User: Which surface does this 66-residue minibinder cover on its target, a cyanobacterial RlpA-like double-psi beta-barrel domain-containing protein?

Target: MRNPSLIFCLLAVSLTSQASIQPEMRNPEEHRLIAPVSQERLQNEQCGLATYYDYGHITANGEDFNPKDLTAAHVSIPFDAWVTVIDQHTGAFVEVRINDRGPWIDEHIIDLTPAGMRAIDPKNVSDIRMVCIYWDEVG

Starting binder: MTKEEEKIRDTKILISNINFAIDRAKDGKKFYEKLGLSEEEIAEKLLRYIKRAMKYLNREAKRILQ

Expert: Mostly loops. The binder's first helix lies along the target's Tyr53, Tyr55, His57, Ile58 and Ala60 and reaches Ile128, while its second covers Arg101, Trp104, Ile105 and Asp106. All structures and binding effects here are computed, not measured.

User: What do p.Arg24Leu and p.Arg52Asn do to the binder together?

Expert: They are predicted to diminish binding, so the starting design remains the baseline. In the first helix, Arg24 forms a salt bridge with the target's Asp111 and rests on Tyr55; in the second, Arg52 pairs with Asp106 and rests on Trp104. The variant has no reliable placement. Losing the positive charges is a plausible cause, but neither change is tested alone.

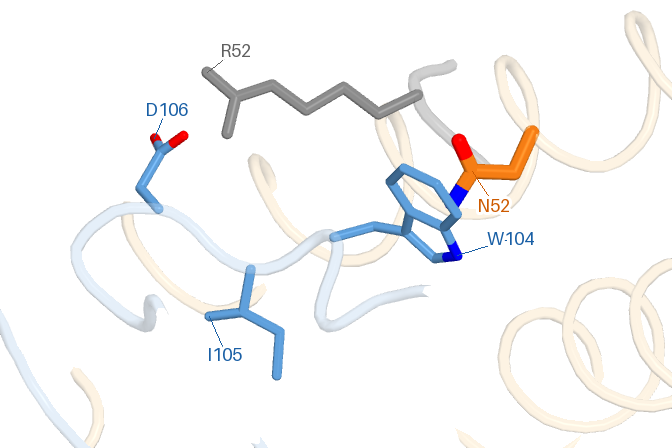
The p.Arg52Asn change overlaid on the earlier pose, with the old side chain gray, the new one orange, and the target's Trp104, Ile105 and Asp106 blue. The close-ups each come from a single predicted structure, whose polar contacts are dashed; the description keeps to bonds found in a majority of the models.

User: What about p.Phe20Asp?

Expert: The predicted effect is negative. The binder's Phe20, in the first helix, nestles against the target's Tyr53, Tyr55 and His57. Aspartate offers a small, charged group to these rings, probably a poor substitute, though its position is too uncertain to assign contacts.

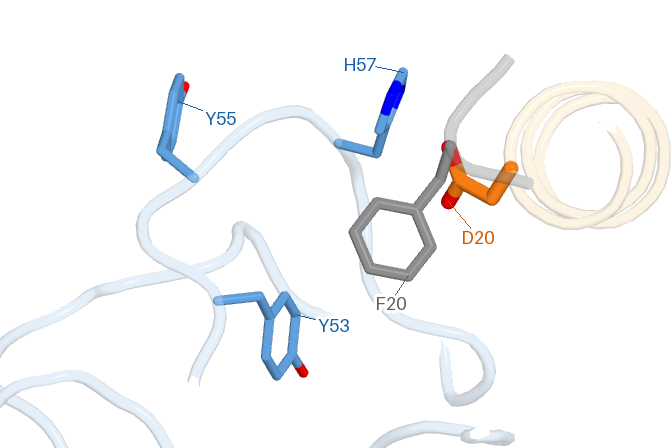
The p.Phe20Asp change beside the target's Tyr53, Tyr55 and His57.

User: And p.Tyr49Phe?

Expert: It comes out far ahead in the prediction and becomes the baseline. Either ring at this second-helix position lies against the target's Trp104 and Ile105, and the binder's Arg24 gains a hydrogen bond to the target's Thr51. Dropping the hydroxyl may suit these hydrophobic neighbors, although the unchanged local contacts do not explain so large a gain.

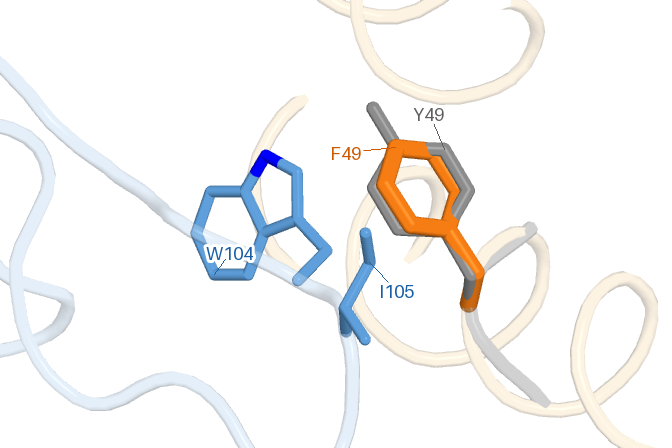
The p.Tyr49Phe change near the target's Trp104 and Ile105, with the old binder overlaid on the new pose.

User: How do p.Asn17Lys and p.Glu41Gln fare together?

Expert: They are predicted to diminish binding sharply, leaving no dependable pose. The binder's Asn17, in the first helix, hydrogen-bonds to the backbone of the target's Ile58 and touches Ala60. Glu41, in the second, has no lasting target contact. Losing the amide at 17 is the likelier cause, but the two effects cannot be separated.

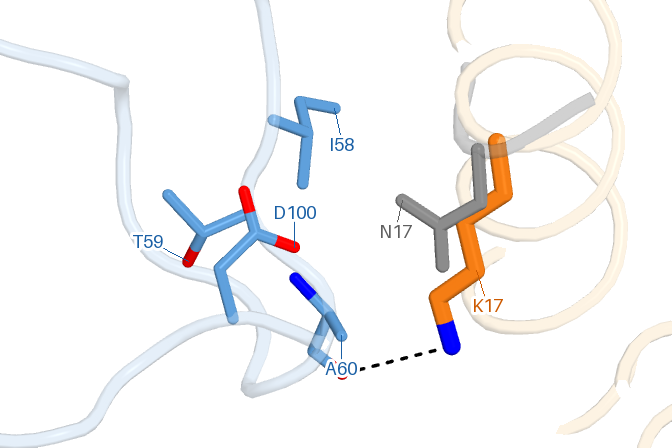
The p.Asn17Lys change with the target's Ile58, Thr59, Ala60 and Asp100.

User: What happens with p.Ala53Gln?

Expert: This variant falls far behind in the prediction. The binder's Ala53, in the second helix, sits against the target's Trp104. With glutamine, the binder cannot be placed with confidence, perhaps because a longer side chain has no room beside that ring.

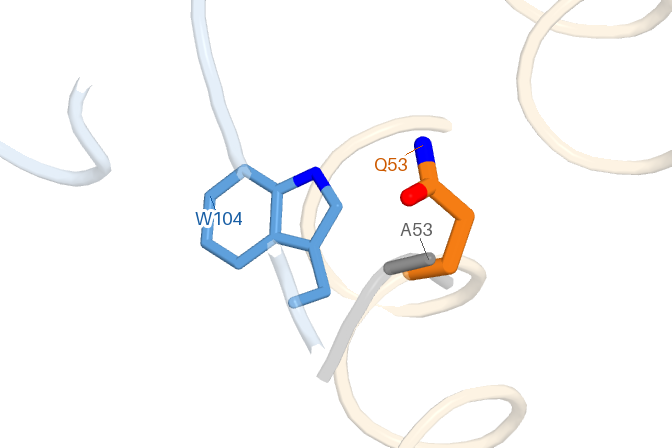
The p.Ala53Gln change next to the target's Trp104.

User: And p.Phe31Tyr with p.Arg48Met?

Expert: The predicted effect is positive, and both enter the baseline. In the first helix, Phe31 touches the target's Ile128, whereas Tyr31 also reaches Ile105 and His108. In the second, Arg48 only grazes the target's Asp106, and Met48 makes no persistent contact. Tyrosine's wider coverage may help, but neither change can take sole credit.

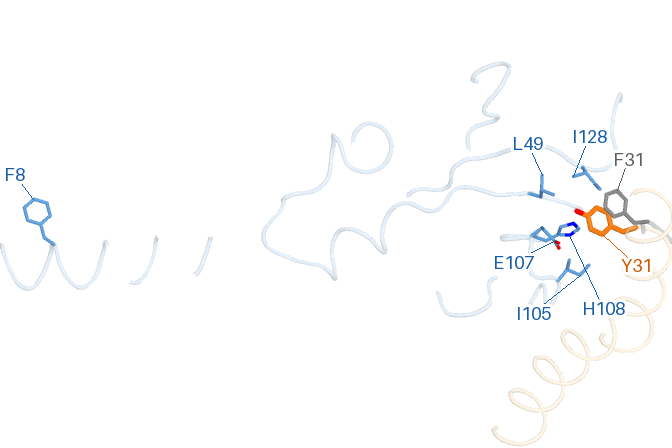
The p.Phe31Tyr change among the target's Ile105, His108 and Ile128.

User: What of p.Tyr31Lys with p.Ala53Gln?

Expert: The predicted effect is strongly negative, with no trustworthy pose. Lysine removes the ring that meets the target's Ile105, His108 and Ile128, while glutamine again adds bulk by Trp104. Since p.Ala53Gln alone causes a large predicted loss, this says little about lysine.

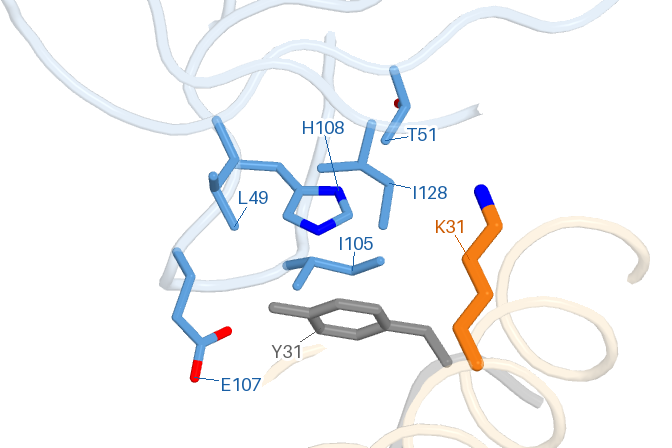
The p.Tyr31Lys change overlaid on the earlier pose, near the target's Ile105, His108 and Ile128.

User: How does p.Phe20Met do?

Expert: It is predicted to diminish binding greatly, and its placement is unresolved. Methionine is hydrophobic but flexible, and lacks the flat face that phenylalanine presents to the target's Tyr53, Tyr55 and His57. Hydrophobicity alone seems insufficient here.

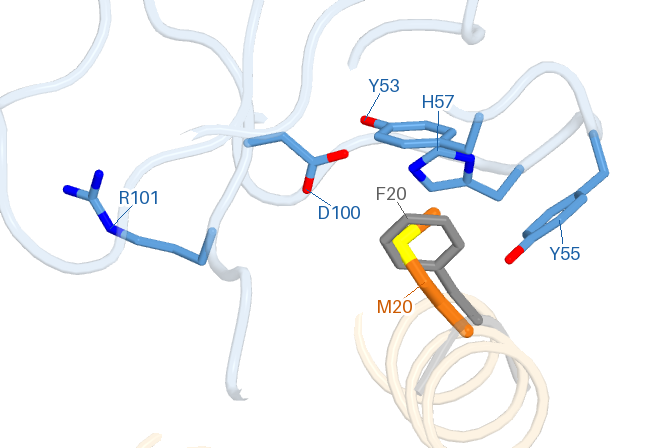
The p.Phe20Met change overlaid on the earlier pose, beside the target's Tyr53, Tyr55 and His57.

User: And p.Ile13Val?

Expert: Predicted binding is essentially unchanged, so the baseline keeps isoleucine. Both side chains at this first-helix position meet the target's Ile58, Ala60 and Gly62, suggesting that isoleucine's extra carbon adds little.

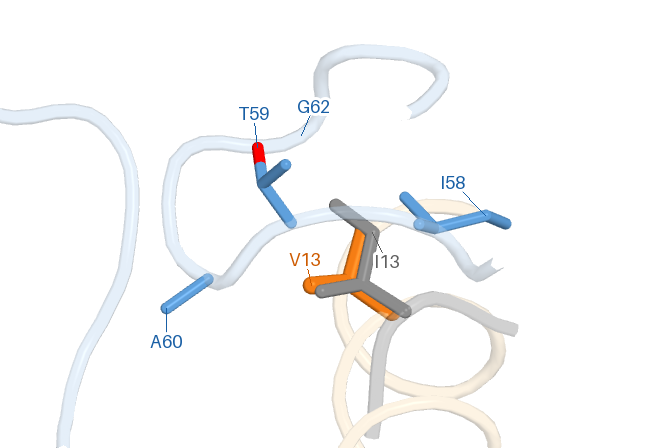
The p.Ile13Val change with the target's Ile58, Ala60 and Gly62.

User: What does p.Asn17Gln do?

Expert: It is predicted to boost binding greatly and joins the baseline. Glutamine keeps the hydrogen bond to the target's Ile58 backbone and the contact with Ala60, and adds a hydrogen bond to Asp100. The binder's Arg24 also gains one to the target's Tyr55. The extra methylene apparently lets the amide bridge two target loops.

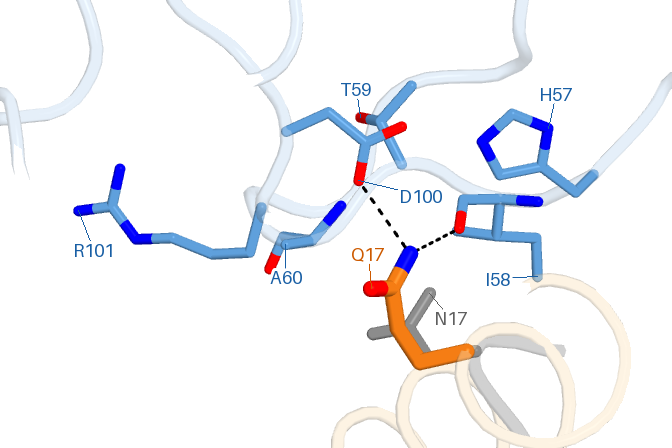
The p.Asn17Gln change among the target's Ile58, Ala60 and Asp100.

User: How about p.Lys12Arg?

Expert: The predicted effect is neutral, and lysine stays. Either residue at this first-helix position merely brushes the target's Ile58, so exchanging one positive side chain for another probably matters little.

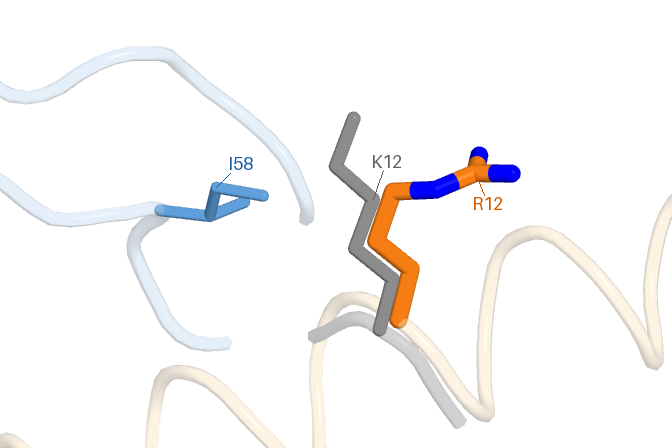
The p.Lys12Arg change near the target's Ile58.

User: And p.Phe20Asn?

Expert: The prediction puts it far behind. Asparagine still touches the target's Tyr55 but loses Tyr53 and His57. The binder's Arg24 also loses its contacts with both tyrosines, including the hydrogen bond to Tyr55. The ring at 20 may therefore help position its neighbor.

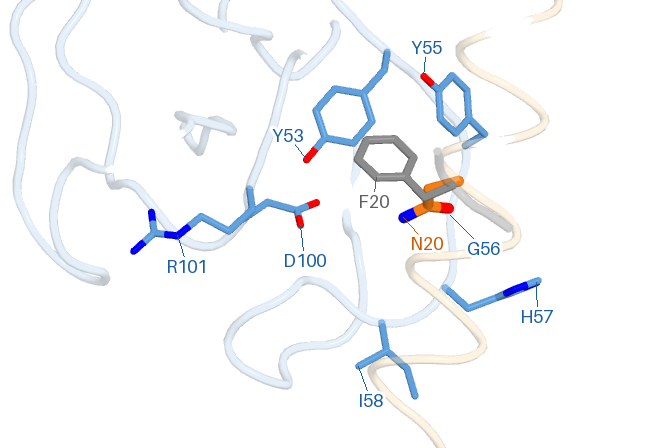
The p.Phe20Asn change with the target's Tyr53, Tyr55 and His57.

User: What about p.Ala53Val?

Expert: The predicted effect is heavily negative. Valine still touches the target's Trp104, but the binder's Ile13 loses contact with the target's Ile58, and Arg24 loses its hydrogen bond to Tyr55. Even modest bulk here seems to disturb how the other helix sits.

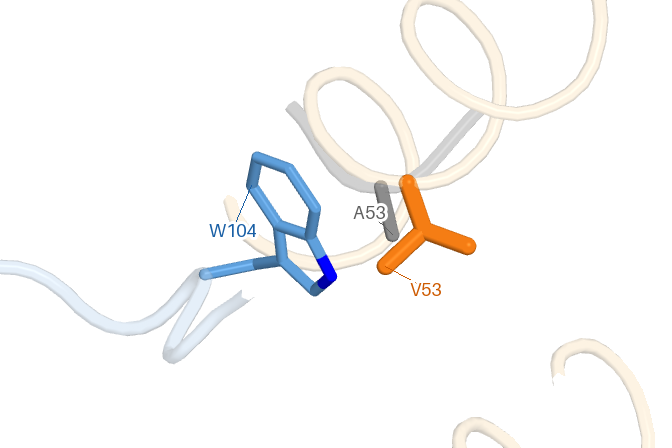
The p.Ala53Val change beside the target's Trp104.

User: How does p.Phe20Arg compare?

Expert: It comes out behind in the prediction. Arginine keeps the target's Tyr53 and Tyr55, loses His57, and adds a salt bridge to Asp100 and a hydrogen bond to the Arg101 backbone. Meanwhile, the binder's Arg24 leaves both tyrosines for the target's Ile105 and His108. The new polar bonds apparently do not make up for the lost aromatic fit.

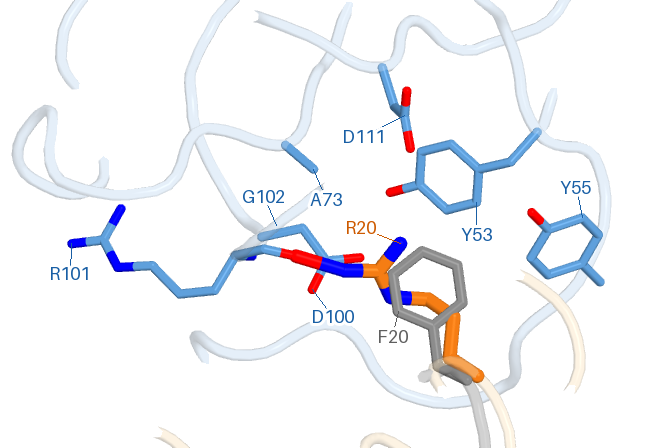
The p.Phe20Arg change among the target's Tyr53, Tyr55, Asp100 and Arg101.

User: And p.Asp23Thr?

Expert: It comes out about level in the prediction and is not adopted. Threonine, like aspartate, leans on the target's Tyr55 from the first helix, so the negative charge looks dispensable.

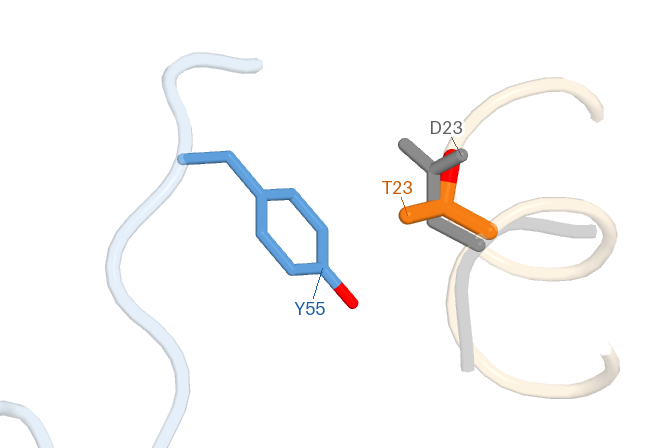
The p.Asp23Thr change next to the target's Tyr55.

User: What do p.Tyr31Phe and p.Ala53Met do together?

Expert: The pair is predicted to diminish binding substantially. Phe31 keeps the target's His108 and Ile128, which Tyr31 touches in this baseline, and adds Leu49. Met53 still meets Trp104, but the binder's Arg24 shifts from the target's Tyr55 toward Ile105 and His108. Bulk at 53 fits the earlier losses, though this variant does not isolate it.

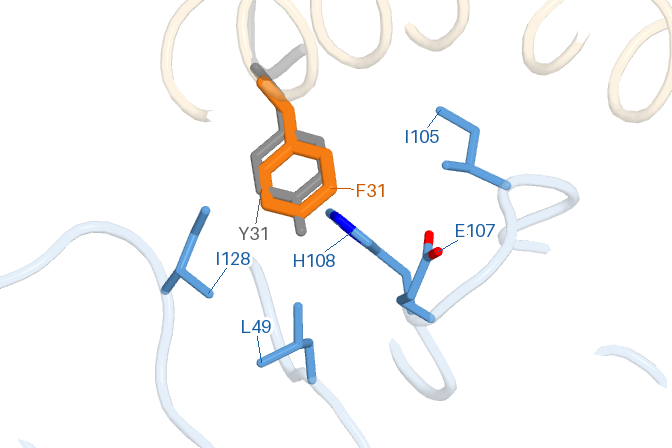
The p.Tyr31Phe change with the target's Leu49, His108 and Ile128.

User: And p.Asp23Gln?

Expert: Predicted binding holds roughly steady, and aspartate stays. Glutamine also rests against the target's Tyr55, suggesting that this contact tolerates different polar side chains.

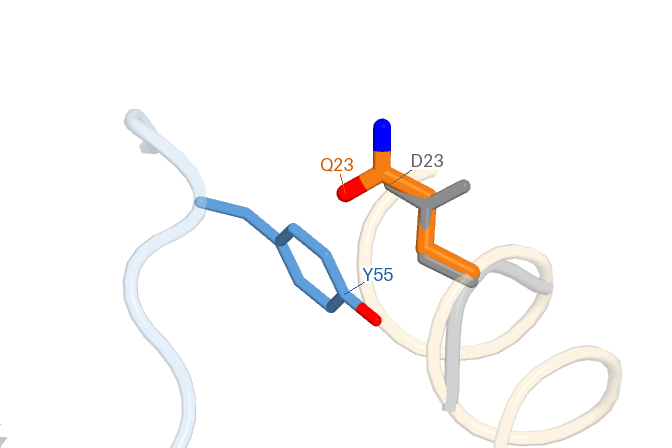
The p.Asp23Gln change beside the target's Tyr55.

User: Which design is best overall?

Expert: The one carrying p.Asn17Gln, p.Phe31Tyr, p.Arg48Met and p.Tyr49Phe. It comes out far ahead of the start in the prediction, with a confidently modelled interface.

Final binder: MTKEEEKIRDTKILISQINFAIDRAKDGKKYYEKLGLSEEEIAEKLLMFIKRAMKYLNREAKRILQ

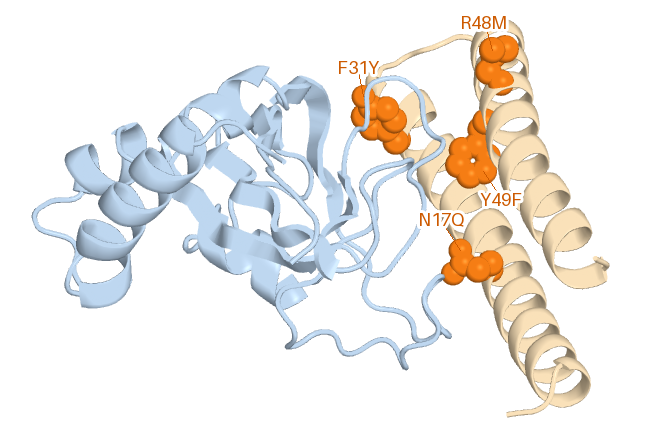
The whole final complex, with the target pale blue, the binder pale orange, and side chains that differ from the start as orange spheres.

User: What does this target want from a binder?

Expert: On the first helix, the predictions favor phenylalanine at 20 against the target's Tyr53, Tyr55 and His57, and glutamine at 17 linking the Ile58 backbone to Asp100. Isoleucine or valine serves at 13. The modelled interface also uses Ser16 to hydrogen-bond with the target's Ile58 backbone and Asp27 with Tyr55, though neither is varied. Tyrosine at 31, by the target's His108 and Ile128, is favored only as tested with Met48.

On the second helix, they favor phenylalanine at 49 and a small alanine at 53, which surround the target's Trp104 together with Arg52 and the unvaried Tyr56. Arg24 and Arg52 supply positive charges for the target's Asp111 and Asp106, and positions 12 and 23 tolerate the changes tried. The predictions argue against removing both of those arginines, giving up the ring at 20, or putting anything larger than alanine at 53.